# Sequence variants of a minibinder against a PRC-barrel protein

The target is a PRC-barrel domain-containing protein from Aneurinibacillus.

Target sequence: MQRARDIIGLPVIELKRGKEVGYVHDLLFNERMELAGLLLVEKNFLRKGKYVPAEAICAIGADCVTITERAMVLFSSLPSNWICVQTGKAHMQNRMFITDTGEQLGFVEDVYFSAETGRIVGYELSNGILSDIMDGRKMIRSAPNIKMGEDTVIVSPGE

Starting binder sequence: PSYFSEVREISEEEFFRIVESNPILDIYGKGNLVALAEENPREGLLVYDRKRRKYYFVVLKAPRDVAPEVMKAAIEYVEEYLA

This is the structural model for those sequences.
């Protein structure tokens, strides 16, 4: 299990040449909540956003991410229903989890996923610093009863 | 005095089985270790070491309500086990 914040900021190494090509800026998930790729920050910030597709990822390690060569695509060519953890208007971080009866569960603090399958395992929720210190945080498991809306995340109590 | 009696190393498969069977878990992270527990654990808590990719079950001496102090203590108990 990997925490998204632990992967963001890691160096990205292209294996064929042993070359550091940049750093992980964000993680991109598809409509099925599976890892679709990595958004990179290159040393030269003059280029528009690029991503590495998930099939080009060799390994997600504790200290770096390794990729195959020539695995970069322009971010703007991606499906509009794919979502980043922290980048863009419709990102996961800081979204409110709400039940279908209107109960607020908390804001997304972090996302946990399987590096092996690419699937989101769960969402870590915060209710602010004081609540988190006194009562701790919750992780809500990823399940079919969770619907990612435009501004919120809806949880149906049947699961 | 410790809340815990034992540390068991468990498989990744067993860890995910427990996590996926619980819609909501308490979670607490410190450094490379993350503790997870159901609201009223009867047997123990999960601890995950993200750097070593190792998974542990930390056995409770008695069933108890989960609080941040208990979650922190579970991480510290695993840290002592690893030392």

All structures and mutation outcomes described here are computational predictions, not measurements.

1. The predicted effect of P68M on binding is negative. In the starting design, Pro68 in the binder's second helix rests against target Met134 and Asp135. With methionine there, the binder cannot be placed reliably on the target, so no new contacts are available to explain the decline. The starting design remains the incumbent, the best design so far.

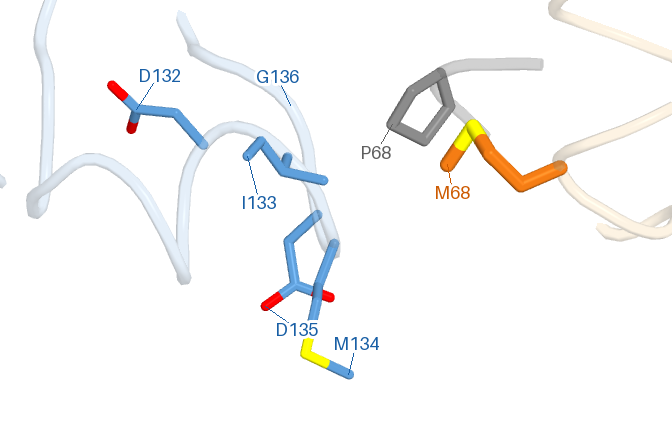
P68M overlaid on the earlier pose near target Met134 and Asp135, with the old side chain gray, the new one orange and target residues blue. In every panel, a dashed line is a polar contact in that particular model; the text counts only contacts that most of the models share.

2. For E20D, the bottom line is essentially unchanged predicted binding. Binder Glu20, in the first helix, hydrogen-bonds to target Arg141 through its backbone, and aspartate does the same, which probably explains why a shorter side chain is tolerated. Binder Pro23 stops packing against Arg141 at no evident cost. The mutation is not kept.

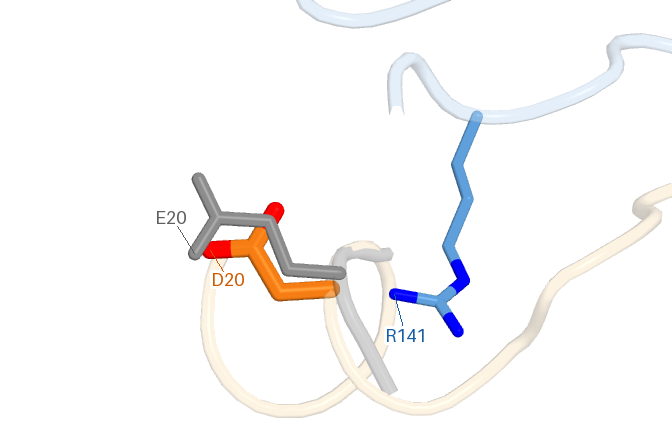
E20D beside target Arg141.

3. As a variant of the incumbent, the P23K and R53N double mutant is predicted to be a much weaker binder. Binder Pro23 lies against target Arg141 and shares a main-chain hydrogen bond with it, while binder Arg53 hydrogen-bonds to the backbone of target Ile60. The variant yields no dependable complex, and the two effects cannot be separated. Both mutations are dropped.

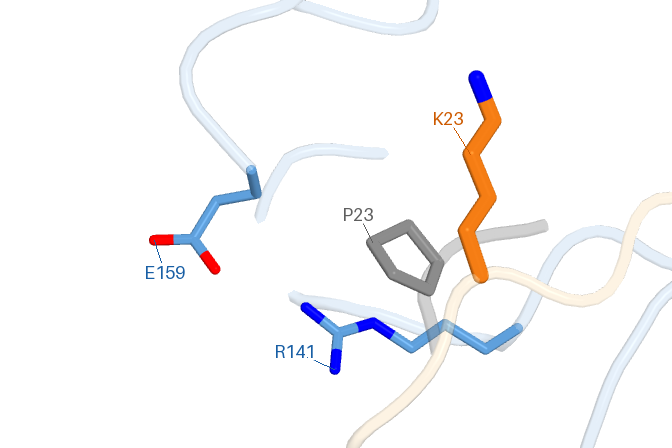
P23K overlaid on the earlier pose, with target Arg141 and Glu159.

4. The variant carrying I27F and P68M, modelled with the target, appears to be a far weaker binder. Ile27, in the binder's second strand, pairs its backbone with target Arg137 and nestles among Tyr112, Glu124, Arg137, Lys138 and Met139. The variant's placement is uncertain. A phenyl ring may crowd this site, but P68M is unfavorable alone, so the blame cannot be apportioned. The incumbent stands.

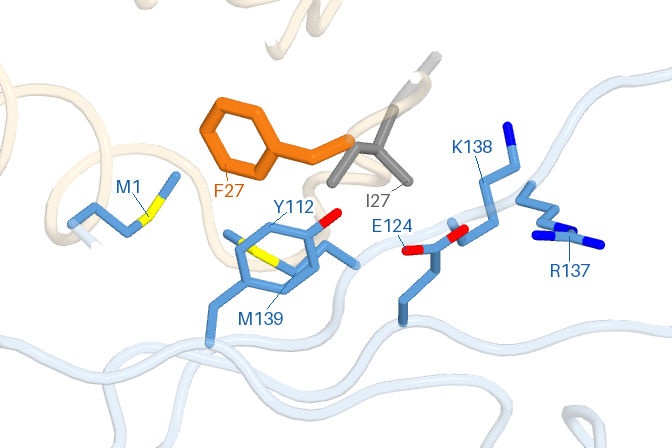
I27F overlaid on the earlier pose, among target Tyr112, Glu124 and Arg137 to Met139.

5. Predicted binding after D26R and P68M is much stronger. Binder Asp26 packs and forms a salt bridge with target Lys138, whereas Arg26 hydrogen-bonds to the backbone of target Asp135. Binder Met68 lies against target Asp135 and Gly136, and binder Phe16 gains contact with target Ser114. Since P68M alone is unfavorable, the gain appears to require Arg26, by itself or in concert with Met68. Arginine's length may let it reach a backbone carbonyl worth more than the salt bridge. The double mutant becomes the incumbent.

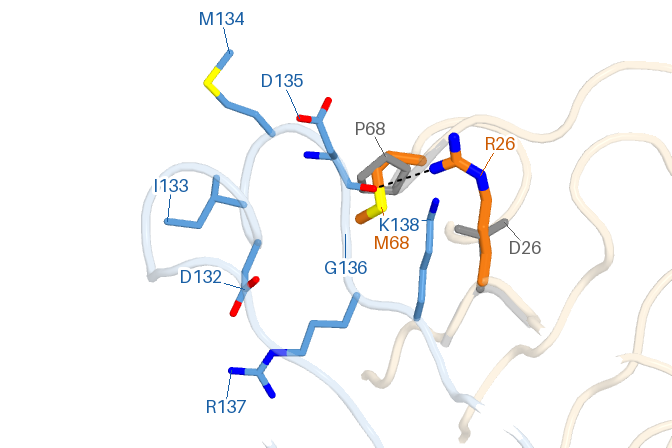
D26R and P68M along target Asp132 to Lys138.

6. The computed effect of I27V with Y55F is strongly negative. Valine removes a methyl group from the closely packed binder position 27, and phenylalanine lacks the hydroxyl with which binder Tyr55 hydrogen-bonds to the backbone of target Met1. No trustworthy arrangement of the complex emerges. Either small deletion, or both, could be responsible, and neither is carried forward.

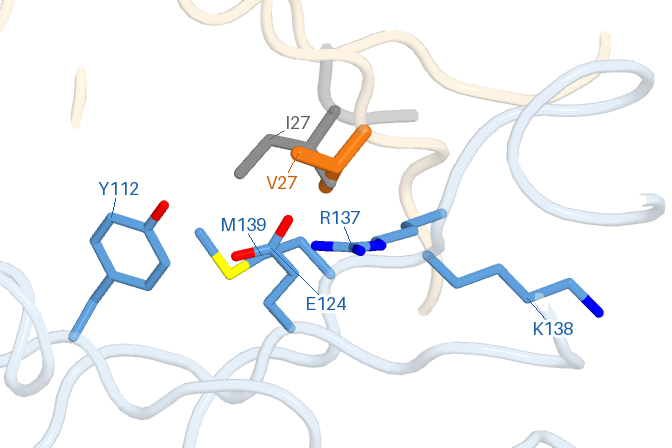
I27V among target Tyr112, Glu124 and Arg137 to Met139.

7. For F15I, the bottom line is much poorer predicted binding. Phe15, in the binder's first helix, sits against target Met1, and the isoleucine variant has no well-defined position on the target. Aromatic rings pack favorably with methionine, and a smaller, branched side chain plausibly cannot offer the same surface. Phe15 stays.

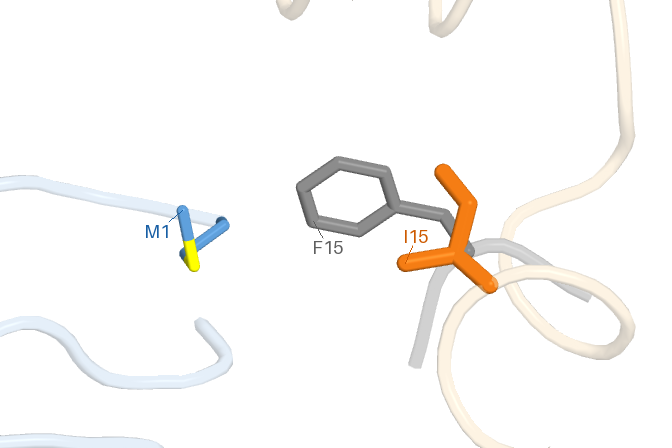
F15I overlaid on the earlier pose, beside target Met1.

8. As a variant of the incumbent, I27Y is expected to bind far more weakly. The snug packing of binder Ile27 gives way to a complex too uncertain to interpret. Here an aromatic residue is tested alone at this position, and the result suggests that the site between target Tyr112 and Met139 accommodates a ring poorly. The mutation is rejected.

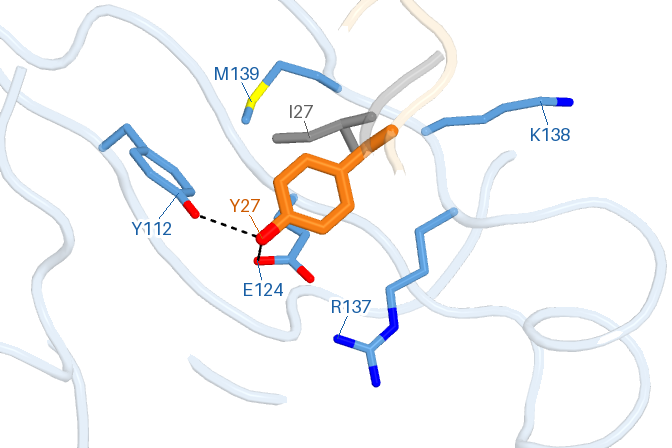
I27Y among target Tyr112, Glu124 and Arg137 to Met139.

9. The R26P variant, modelled with the target, appears to be a much weaker binder. The hydrogen bond to target Asp135 disappears, and proline only grazes target Arg137 and Lys138. Binder Phe16 and Pro23 also lose their packing with target Ser114 and Arg141, respectively. Proline restricts the backbone and lacks an amide hydrogen, so it probably distorts the strand that pairs with the target. Arg26 is retained.

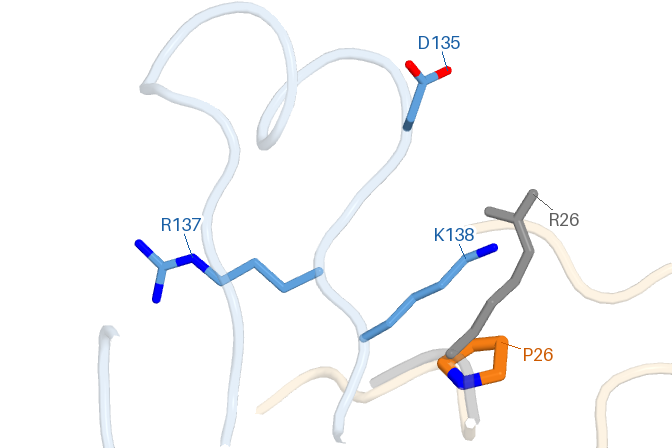
R26P near target Asp135, Arg137 and Lys138.

10. Predicted binding after E20K is weaker. Binder Lys20 keeps the backbone hydrogen bond to target Arg141, so the contacts do not account for the decline. Because aspartate is tolerated here and lysine is not, one possible cause is repulsion from a positive charge placed near the arginine. The incumbent is unchanged.

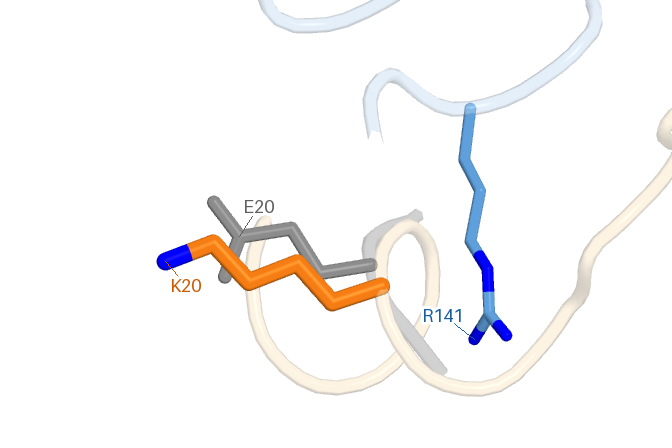
E20K beside target Arg141.

11. The predicted effect of N32S on binding is negative. Neither asparagine nor serine at this binder loop position makes lasting contact with the target, so the interface offers no explanation. An influence on the loop's shape is possible but unproven. Asn32 is kept.

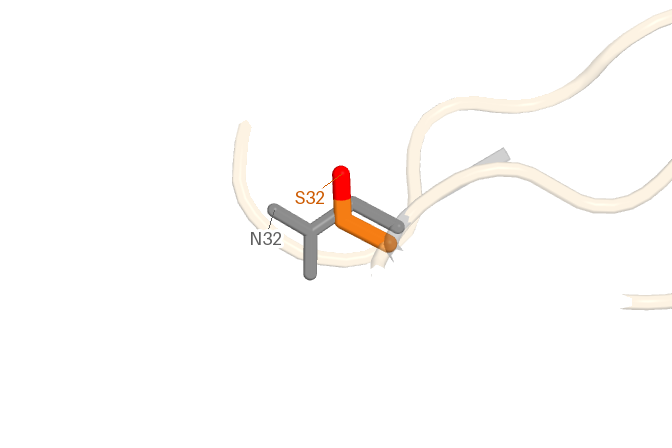
N32S, with no target residue close enough to be drawn.

12. For E12Y, the bottom line is about the same predicted binding. The mutation removes a negative charge in the binder's first helix from the vicinity of target Glu116 and sets a ring against target Met1. Binder Arg53 gains contact with target Gly61, but binder Phe16 loses its packing with target Met1 and Ser114. These changes may cancel, and the incumbent keeps Glu12.

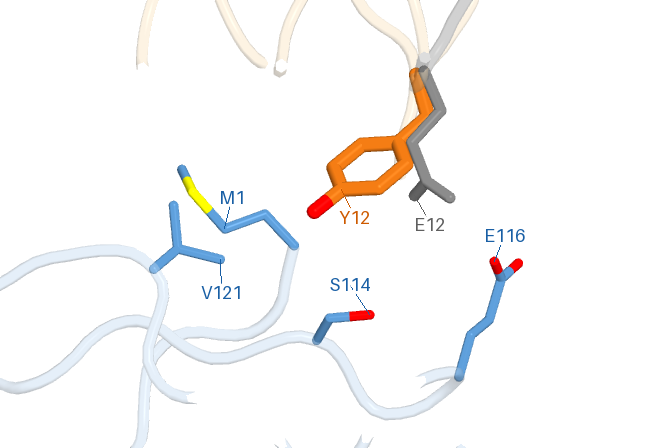
E12Y with target Met1, Ser114, Glu116 and Val121.

13. As a variant of the incumbent, V34I is predicted to be a stronger binder. Val34, in the binder's third strand, has no persistent contact with the target, whereas isoleucine just reaches target Arg3 and Tyr112. Binder Arg53 also comes to rest against target Gly61. The extra methyl group may fill a small gap while preserving the branching that suits a strand, although the new contacts are light. V34I joins the incumbent.

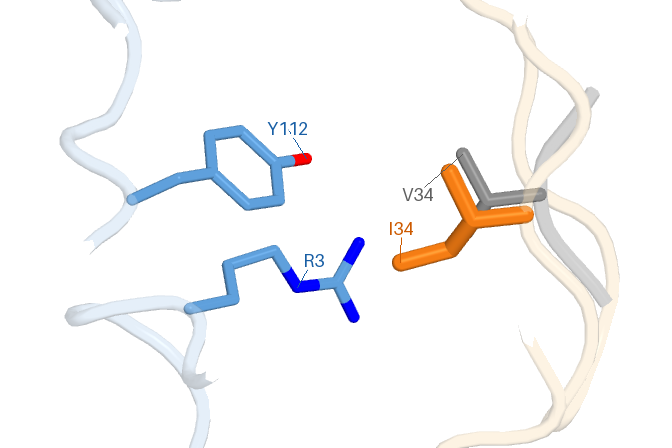
V34I near target Arg3 and Tyr112.

14. The I27M variant, modelled with the target, appears to be a far weaker binder. Methionine preserves the main-chain hydrogen bond to target Arg137 and most of the packing. Elsewhere, binder Val19 gains contact with target Val121, while binder Pro23 and Arg50 stop packing against target Arg141 and Asp6, respectively. These shifts hardly explain so large a decline, but a flexible, unbranched chain may fill the site less well than isoleucine. Ile27 stays.

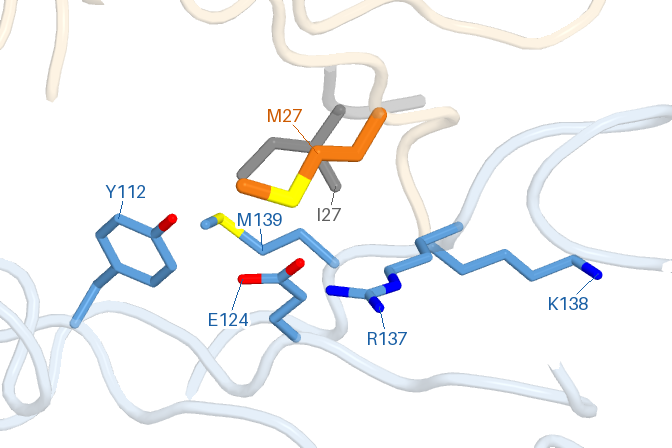
I27M among target Tyr112, Glu124 and Arg137 to Met139.

15. Predicted binding after L36F is stronger. Leu36, in the binder's third strand, contacts only target Met139, while phenylalanine spans both Met139 and Met1. Binder Tyr55 adds packing with Met1, and binder Arg53 with target Gln2. The broad ring probably suits the two methionines and helps enclose the target's N-terminus. L36F is carried forward.

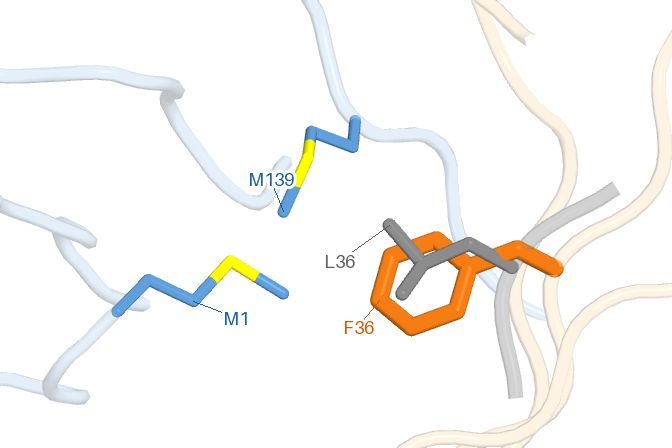
L36F with target Met1 and Met139.

16. The computed effect of R50N on binding is negative. Arg50, in a binder loop, packs with target Arg3 and Asp6 and forms a salt bridge with Asp6. Asparagine still touches Asp6 but offers only a neutral hydrogen bond. The salt bridge from binder Lys51 to target Asp63 is also lost. These losses seem to outweigh relief from the like charge of Arg3 and a new hydrogen bond from binder Arg53 to target Gln2. Arg50 is retained.

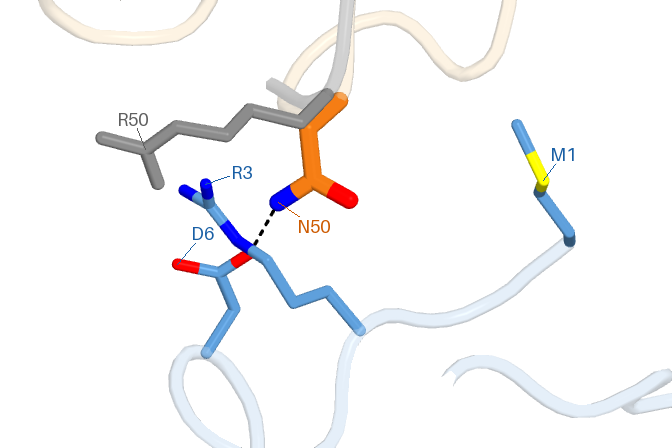
R50N near target Met1, Arg3 and Asp6.

17. For I27R, the bottom line is much poorer predicted binding. In the incumbent, Ile27 lies against target Glu124, Arg137 and Lys138, while the arginine variant cannot be positioned with any certainty. Although Glu124 is a potential partner, a long cationic side chain probably fits badly in a confined site bordered by two basic residues. The mutation is discarded.

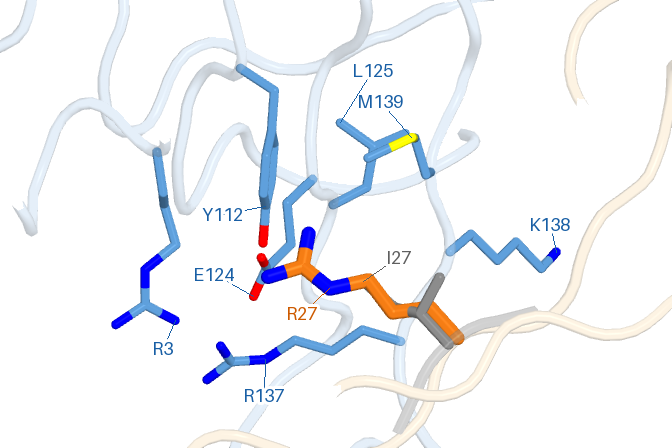
I27R overlaid on the earlier pose, among target Tyr112, Glu124 and Arg137 to Met139.

The best design overall is the incumbent from round 15. It carries D26R, V34I, L36F and P68M, has a confidently modelled interface, and is predicted to bind far better than the starting design.

Final binder sequence: PSYFSEVREISEEEFFRIVESNPILRIYGKGNLIAFAEENPREGLLVYDRKRRKYYFVVLKAPRDVAMEVMKAAIEYVEEYLA

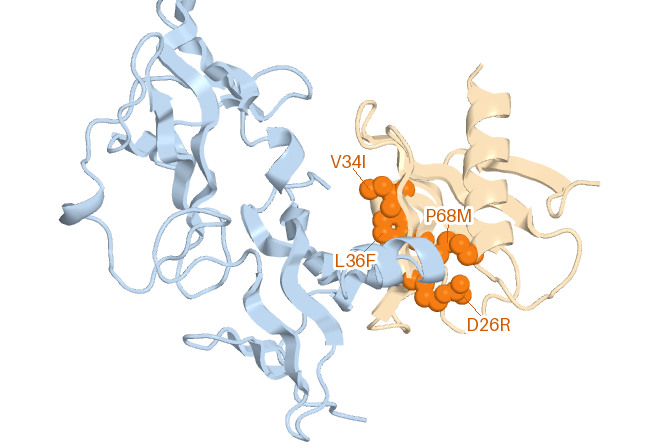
The final complex, with the target pale blue, the binder pale orange and the side chains that differ from the start as orange spheres.

The predictions favor a binder that pairs its backbone with the target strand from Arg137 to Arg141, here through binder Pro23, Leu25 and Ile27. Position 27 appears to need isoleucine's compact, branched shape: tyrosine, methionine and arginine are each strongly disfavored, as are double mutants containing phenylalanine or valine. At binder position 26, proline should be avoided and arginine is favored alongside Met68, although its hydrogen bond to target Asp135 does not persist in the final model. Met68 covers target Asp135 and Gly136 but is unfavorable when introduced alone.

Around target Met1, the predictions favor aromatic side chains, supplied by binder Phe15, Phe36, Tyr48 and Tyr55, with both tyrosines hydrogen-bonding to its backbone. Phenylalanine outranks the aliphatic residue compared with it at both 15 and 36, and isoleucine outranks valine at binder position 34, facing target Tyr112.

Among the polar contacts, the favored design keeps binder Arg50 paired with target Asp6, binder Lys51 with target Asp63, and binder Arg53 with the backbone of target Ile60 and Gly61, although only Arg50 is tested alone. The binder tolerates tyrosine at 12 and either acidic residue at 20, while lysine at 20, serine at 32 and asparagine at 50 are all predicted to weaken binding.